Side-chain swaps in a nanobody against a Gallaecimonas acetyltransferase

Target, the [ribosomal protein bS18]-alanine N-acetyltransferase from Gallaecimonas: MTFSTASPADLPALQFIESHQDYPWSETQLASCFGEGYRVRLLWQDNLTVGFSICQRVLDESTLFNICVLPACRGLGFGKLLMDDLIVEARAAGDSAIFLEVRASNSEAIGLYRRMGFEEVGRRKGYYPTVSTREDALVMRFSLDKV

Starting nanobody: QVQLQESGGGLVQAGGSLRLSCAASGSLDDLNRFGWYRQAPGKEREFVAGIDWDGRTRYADSVKGRFTISRDNAKNTVYLQMNSLKPEDTAVYYCAVRLIVFGGSRLGGIALKAYWGQGTQVTVSS

Here is the predicted structure of the unmutated complex.
Amino acid sequence: MTFSTASPADLPALQFIESHQDYPWSETQLASCFGEGYRVRLLWQDNLTVGFSICQRVLDESTLFNICVLPACRGLGFGKLLMDDLIVEARAAGDSAIFLEVRASNSEAIGLYRRMGFEEVGRRKGYYPTVSTREDALVMRFSLDKV
Amino acid sequence: QVQLQESGGGLVQAGGSLRLSCAASGSLDDLNRFGWYRQAPGKEREFVAGIDWDGRTRYADSVKGRFTISRDNAKNTVYLQMNSLKPEDTAVYYCAVRLIVFGGSRLGGIALKAYWGQGTQVTVSS
């Protein structure tokens, strides 16, 4: 298992992996993640990209915008590897916290984030659309020690 | 939009004290994080102290034990009590606040947004 930092040339790999999500981002949204403060990481198993993460830093805080693992690779700990990669970089950069937002119904992702030390700090009612209605967004935070 | 106004800077003798204030106006979210930063002539801006919405504080090593950050949520004001001032504390001090803005990113999720004050000069003479 290895990591690499993505460039715009990696957009097809990001699109392929993202297309398997329940609520996939558009190509335009993915392409917009190469600006200032962004960090896009690819997780490789041999020559296959099996997952990615997208985050952005503002001052001493990072936001995880997206984390995605191919369906066939889920349940193998790859989501945790992507989160570990993010946390290691954020700590080395001196971040005070990592924030993320997640659909309230995404129990599997929420479970992972809690096991890693994220805690819920906010909630936006009806933020995400669903087929018939709207769903809450949870805001979660990982606090980093500076020492 | 959020506007920050610093006050309380000035000239002080080494060993003296100053108290900076940062008054925030506009719409703050419940998860706001204030900080003080400083920039000395010819140097990059550096972190001094921070305080979260829940009162948790952080300090740069160079100011630990001498500076205290605090907040008054009723007044949306953050304070920096600076004691035992040294000539090397001479700088322009900036207040900043980091907010979580829902739907504010190009991606439709949350975004971290930072707002800055105009700064206040602190000069510590020997």

The target site spans strands bearing Phe65, Phe99, Glu101, Val121, Arg124 and Arg141, a loop with Leu59, Asp60 and Glu61, another with Tyr127, and a helix near Trp25. The binder approaches mainly through its three variable loops, CDR1, CDR2 and CDR3, and is numbered sequentially rather than by an antibody scheme. Every structure and effect here is computed, and none is measured. Each mutant is built on and compared with the current lead, initially the starting nanobody.

1. What follows from swapping isoleucine 110 to aspartate and leucine 112 to phenylalanine, both in CDR3? Result: Predicted affinity falls sharply, and the lead stands. Binder Ile110 packs against target Thr63 and Val139, and binder Leu112 against target Val58 and Phe99. The mutant has no reliable pose, so a buried charge or an oversized ring can only be suspected.

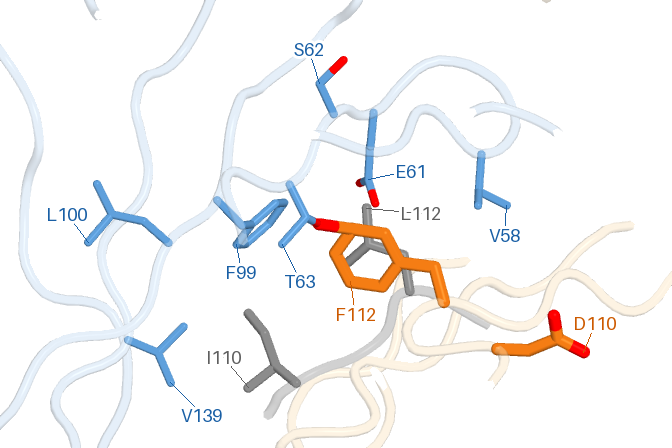
Isoleucine 110 to aspartate and leucine 112 to phenylalanine near target Val58, Thr63, Phe99 and Val139, with old side chains gray, new ones orange and target residues blue. The close-ups each come from a single predicted structure, whose polar contacts are dashed; the text counts only contacts that most of the models share.

2. How does phenylalanine 102 to threonine, in CDR3, fare? Result: A predicted gain makes this the current lead. The ring rests on target Arg124 and Val139, whereas threonine only grazes target Glu101 and Tyr127. The pose shifts, bringing binder Leu31, Tyr37 and Trp53 onto target Val139, Leu59 and Phe99 respectively, while binder Leu107 loses packing. The smaller side chain may let the nanobody settle better overall.

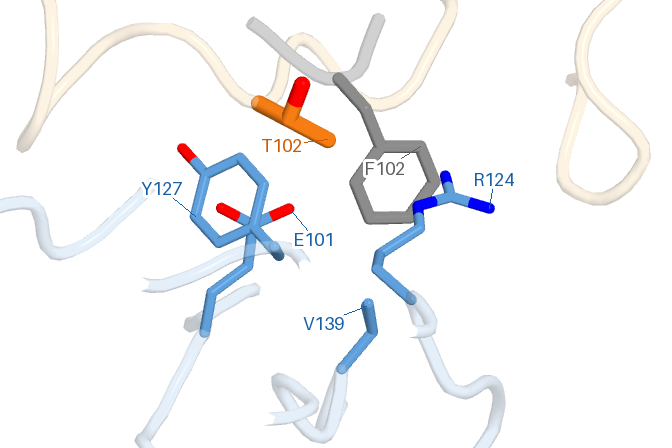
Phenylalanine 102 to threonine, with target Glu101, Arg124, Tyr127 and Val139.

3. What does isoleucine 100 to methionine do in CDR3? Result: Predicted affinity is essentially unchanged, so the lead stays. Methionine lies against target Arg124, which isoleucine only brushes. The added contact brings no evident benefit, perhaps because a flexible chain costs more to hold still.

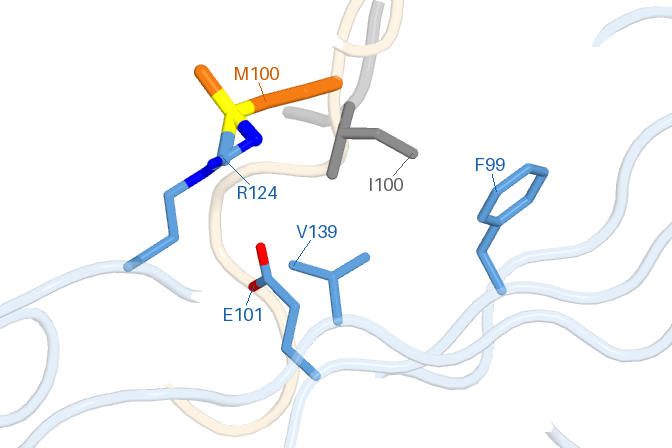
Isoleucine 100 to methionine, with target Phe99, Glu101, Arg124 and Val139.

4. What comes of aspartate 52 to glycine in CDR2 with alanine 111 to valine in CDR3? Result: Predicted affinity falls, and both swaps are dropped. Glycine gives up a salt bridge to target Arg141, while position 111 makes only glancing contact either way. The pose moves, and binder Tyr37 leaves target Leu59. The missing charge pair is a plausible cause, though the swaps are not separated.

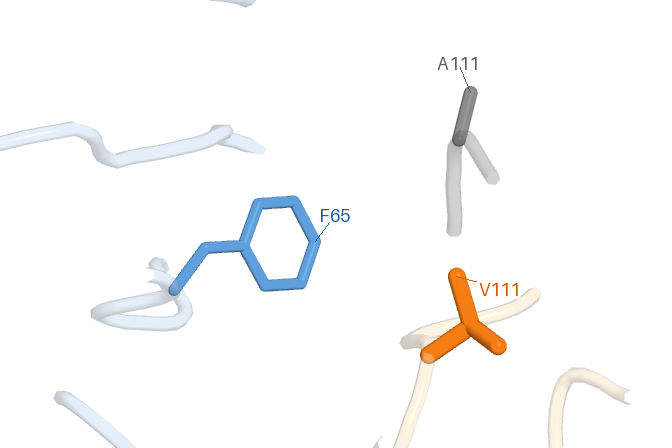
Alanine 111 to valine beside target Phe65, with the old binder overlaid on the new pose.

5. How do tryptophan 53 to histidine in CDR2 and serine 105 to arginine in CDR3 perform? Result: The predicted loss is large, and the lead is kept. Tryptophan covers target Phe99 and Val121, while the smaller, more polar histidine merely skims target Arg141. Position 105 also loses a backbone hydrogen bond to target Trp25. Either change could be responsible.

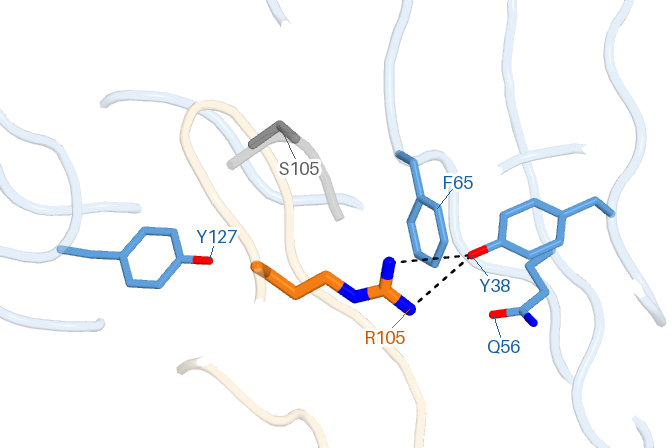
Serine 105 to arginine near target Tyr38, Gln56, Phe65 and Tyr127, with the old binder overlaid on the new pose.

6. What about tryptophan 53 to isoleucine with glycine 104 to methionine in CDR3? Result: Predicted affinity falls steeply, leaving the lead in place. Isoleucine keeps target Phe99 but misses Val121, and methionine, like glycine, hardly meets the target. Both replacements for binder Trp53 suggest that its broad ring is needed to span this hydrophobic patch, although each comes with a second swap.

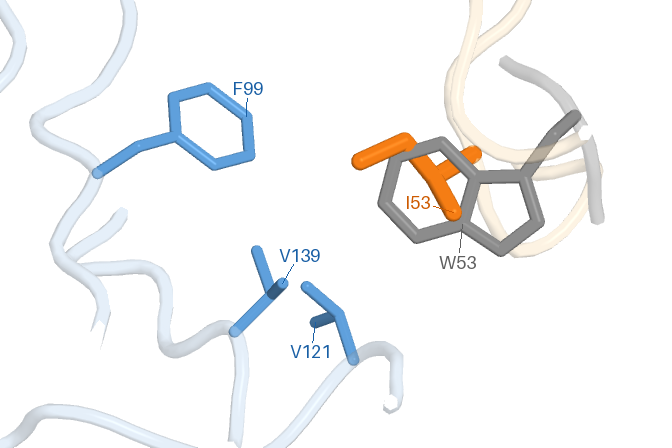
Tryptophan 53 to isoleucine by target Phe99, Val121 and Val139, with the old binder overlaid on the new pose.

7. What happens with glycine 108 to serine and leucine 112 to arginine, both in CDR3? Result: Predicted affinity rises, and the pair joins the lead. Arginine retains leucine's packing on target Phe65 and backbone hydrogen bond to target Gln56, and adds a salt bridge to target Glu101. Position 108 remains peripheral. A long chain with a positive tip suits a ring beside an acid, making arginine the likelier contributor.

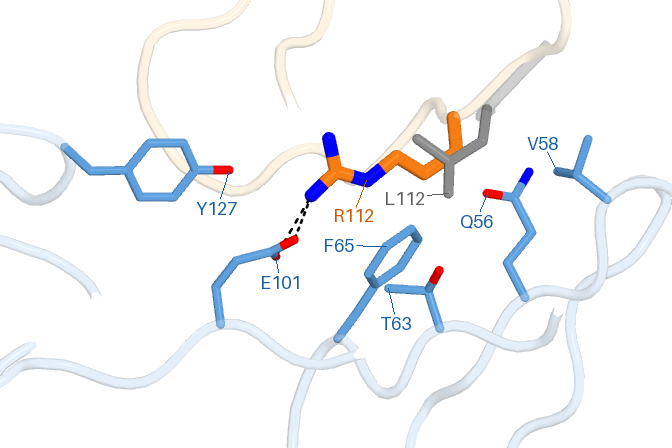
Leucine 112 to arginine, with target Gln56, Thr63, Phe65 and Glu101.

8. Where do arginine 33 to glutamine in CDR1 and alanine 111 to leucine in CDR3 take the design? Result: They bring a heavy predicted loss and are discarded. In the lead, binder Arg33 pairs with target Glu61 and lies on target Phe99, while binder Ala111 has little contact. No dependable pose emerges for the mutant, so lost charge and added bulk both remain possible explanations.

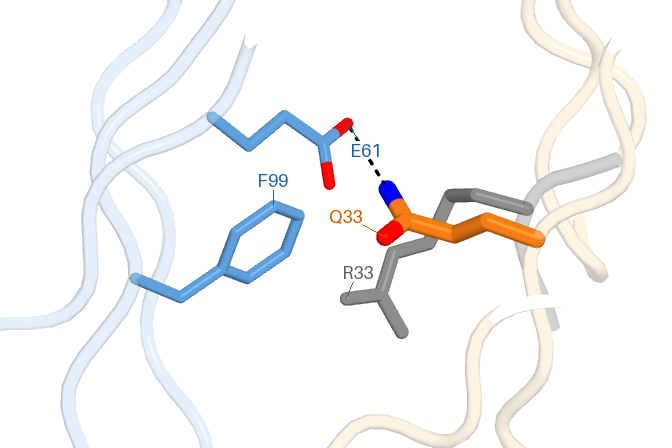
Arginine 33 to glutamine, with target Glu61 and Phe99.

9. What is the effect of valine 101 to proline and glycine 109 to tyrosine in CDR3? Result: The mutant shows a predicted gain and becomes the current lead. Valine has no lasting contact, whereas proline's backbone hydrogen-bonds to target Arg124, as binder Ile100's now does. Tyrosine packs against target Trp25, where glycine only grazes target Phe65. A stiffer loop and a new aromatic contact may both help.

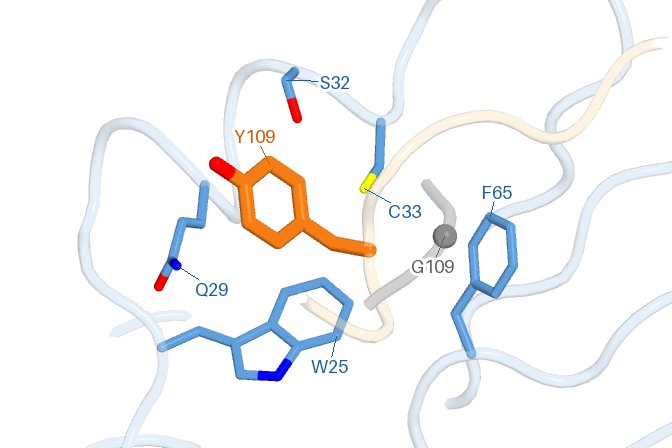
Glycine 109 to tyrosine near target Trp25, Ser32, Cys33 and Phe65, with the old binder overlaid on the new pose.

10. How does the design respond to leucine 31 to histidine in CDR1 and arginine 58 to glutamate in CDR2? Result: Predicted affinity falls a long way, and the lead holds. Binder Leu31 nestles against target Val121, Arg124 and Val139, and binder Arg58 pairs with target Asp60. A polar ring on that patch and an acid facing an acid both look unfavorable, but the mutant's pose is too uncertain to tell.

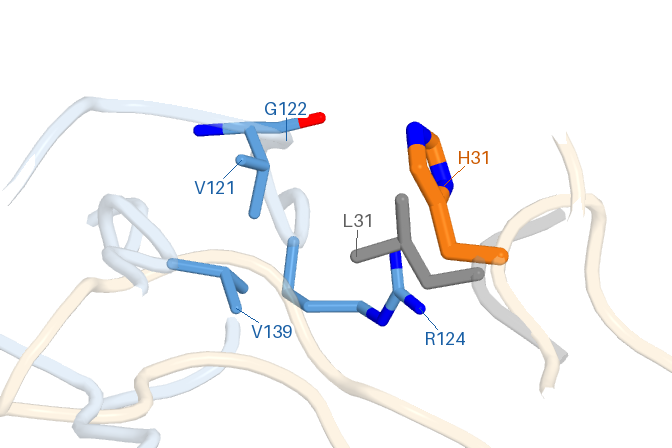
Leucine 31 to histidine by target Val121, Arg124 and Val139, with the mutant overlaid on the earlier pose.

11. What does arginine 56 to serine do in CDR2? Result: A large predicted loss rules out carrying it forward. Arginine sits near the like charge of target Arg141 but hydrogen-bonds to target Ser143; serine holds no stable contact. Binder Leu31, Trp53 and Ile100 also lose packing. The long side chain may support the surrounding interface enough to outweigh any repulsion.

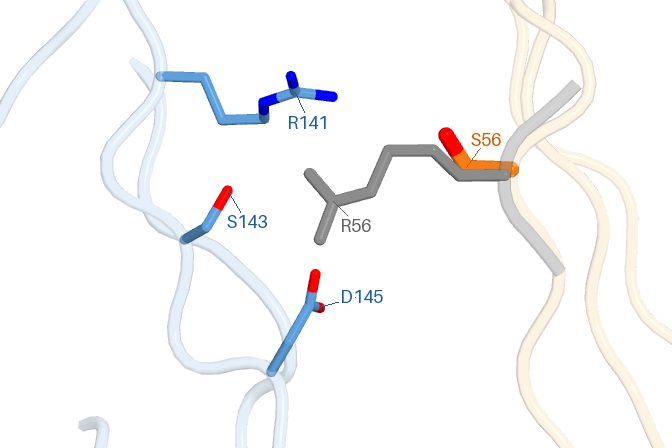
Arginine 56 to serine, with target Arg141, Ser143 and Asp145.

12. How do glycine 104 to proline and leucine 107 to serine fare in CDR3? Result: Predicted affinity rises, and both swaps enter the lead. Proline packs against target Arg134, which glycine only skims. Position 107 trades a faint contact with target Gln29 for one with target Pro129. Proline may steady the loop, and serine may suit an exposed spot, but their shares are unknown.

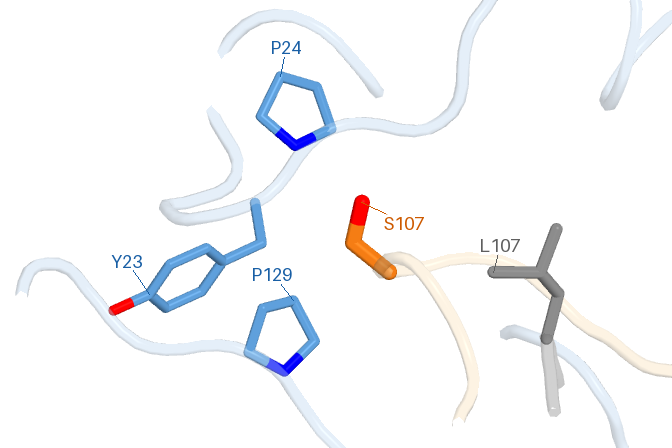
Leucine 107 to serine near target Tyr23, Pro24 and Pro129, with the old binder overlaid on the new pose.

13. What follows from serine 107 to arginine and alanine 114 to serine in CDR3? Result: There is a steep predicted loss, so the lead remains. Arginine only brushes target Ser32, and serine at 114 loses alanine's packing on target Leu59. The pose shifts, and binder Tyr37 also leaves that leucine. A polar group may be unwelcome there, though arginine could contribute too.

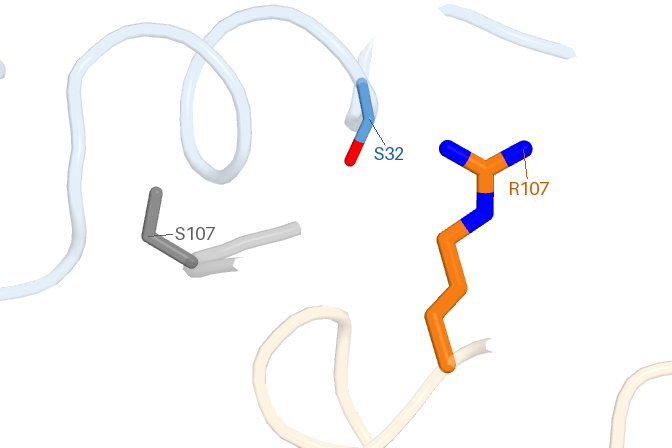
Serine 107 to arginine beside target Ser32, with the old binder overlaid on the new pose.

14. What does arginine 33 to threonine do in CDR1? Result: Predicted affinity falls markedly, and the swap is set aside. Threonine still packs on target Phe99 but offers target Glu61 a hydrogen bond in place of a salt bridge. Binder Asp52 ends up near that same acid. This single swap suggests that position 33 needs positive charge and reach, consistent with the glutamine mutant.

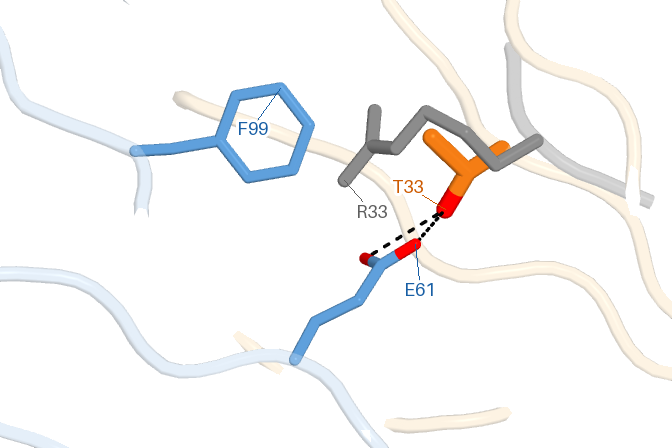
Arginine 33 to threonine, with target Glu61 and Phe99.

15. What comes of arginine 58 to glycine in CDR2 with arginine 112 to threonine in CDR3? Result: The lead is retained after a large predicted loss. Salt bridges to target Asp60 and Glu101 both disappear, threonine no longer packs on target Thr63 and Phe65, and the pose shifts. Binder Arg33 picks up target Asp60, apparently without making up the deficit. The cost cannot be divided between the swaps.

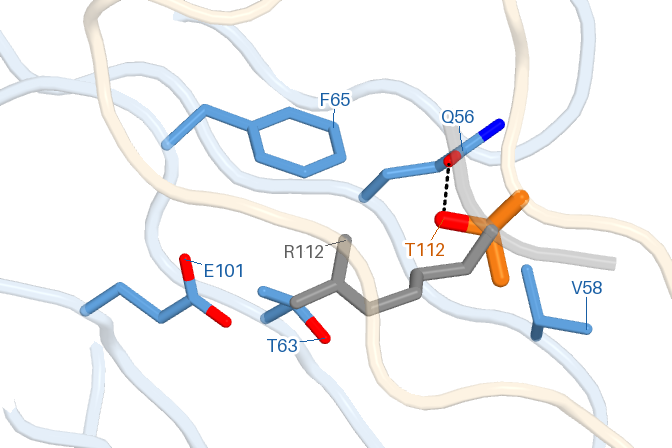
Arginine 112 to threonine, with target Gln56, Thr63, Phe65 and Glu101.

16. How do serine 107 to isoleucine and isoleucine 110 to valine perform in CDR3? Result: Predicted affinity holds about level, and neither swap is adopted. The new isoleucine packs against target Tyr23 and Pro129, while the shorter valine loosens contact with target Tyr127. The effects may cancel, or both may be small.

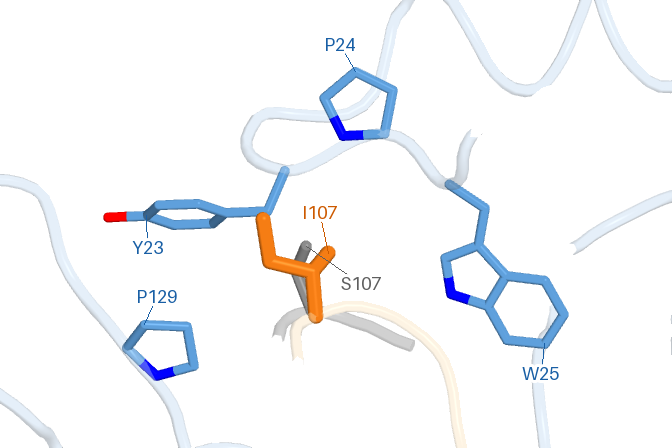
Serine 107 to isoleucine, with target Tyr23, Pro24, Trp25 and Pro129.

17. What happens with arginine 98 to glutamine and serine 105 to asparagine in CDR3? Result: Predicted affinity falls sharply, and the lead is unchanged. Glutamine replaces salt bridges to target Asp60 and Glu61 with hydrogen bonds. Asparagine still packs on target Tyr127, but position 105 loses its backbone hydrogen bonds to that residue and target Arg134. Weaker charge pairing and a disturbed loop could each matter.

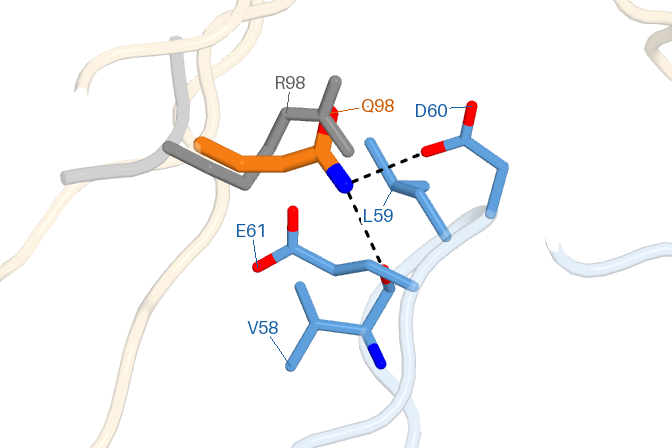
Arginine 98 to glutamine, with target Val58, Leu59, Asp60 and Glu61.

The best design overall is mutant 12, with a confidently modelled interface and a large predicted gain over the start. It carries Pro101, Thr102, Pro104, Ser107, Ser108, Tyr109 and Arg112, all in CDR3.

Its sequence: QVQLQESGGGLVQAGGSLRLSCAASGSLDDLNRFGWYRQAPGKEREFVAGIDWDGRTRYADSVKGRFTISRDNAKNTVYLQMNSLKPEDTAVYYCAVRLIPTGPSRSSYIARKAYWGQGTQVTVSS

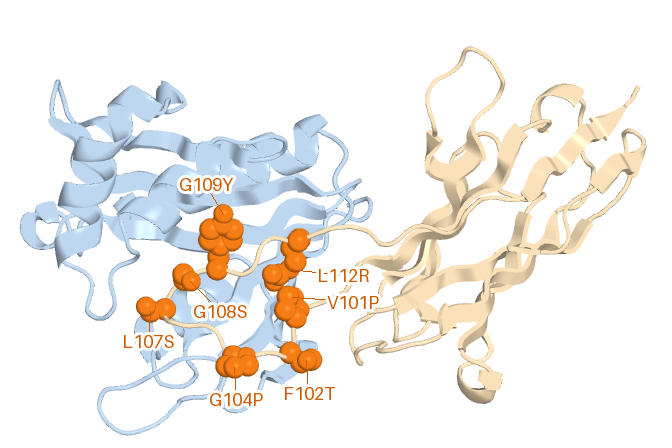
The final complex, with the target pale blue, the binder pale orange and side chains that differ from the start as orange spheres.

The predictions favor positive charge facing the target's acids: binder Arg33, Arg58 and Arg98 at target Asp60 and Glu61, and binder Arg112 at target Glu101. Conversely, binder Asp52 meets target Arg141, and binder Asp29 and Asp30 meet target Arg124. They also favor hydrophobic cover, with binder Leu31, Trp53 and Ile100 over target Phe99, Val121 and Val139, and binder Tyr37, Ala114 and Trp116 around target Leu59.

In CDR3, the favored pattern is a compact threonine at 102, prolines at 101 and 104, a serine at 105 whose backbone bonds to the target's Tyr127 loop, and a tyrosine at 109 against target Trp25 and Phe65. Extra packing at binder 100 or 107 brings no clear predicted benefit. The predictions argue against neutralizing the interface arginines, including binder Arg56 despite its like-charged neighbor, and against shrinking binder Trp53 or putting polar groups on the hydrophobic patches. Only Thr102, Arg33 and Arg56 are shown to matter by single swaps; the other preferences are inferred from paired swaps or modelled contacts.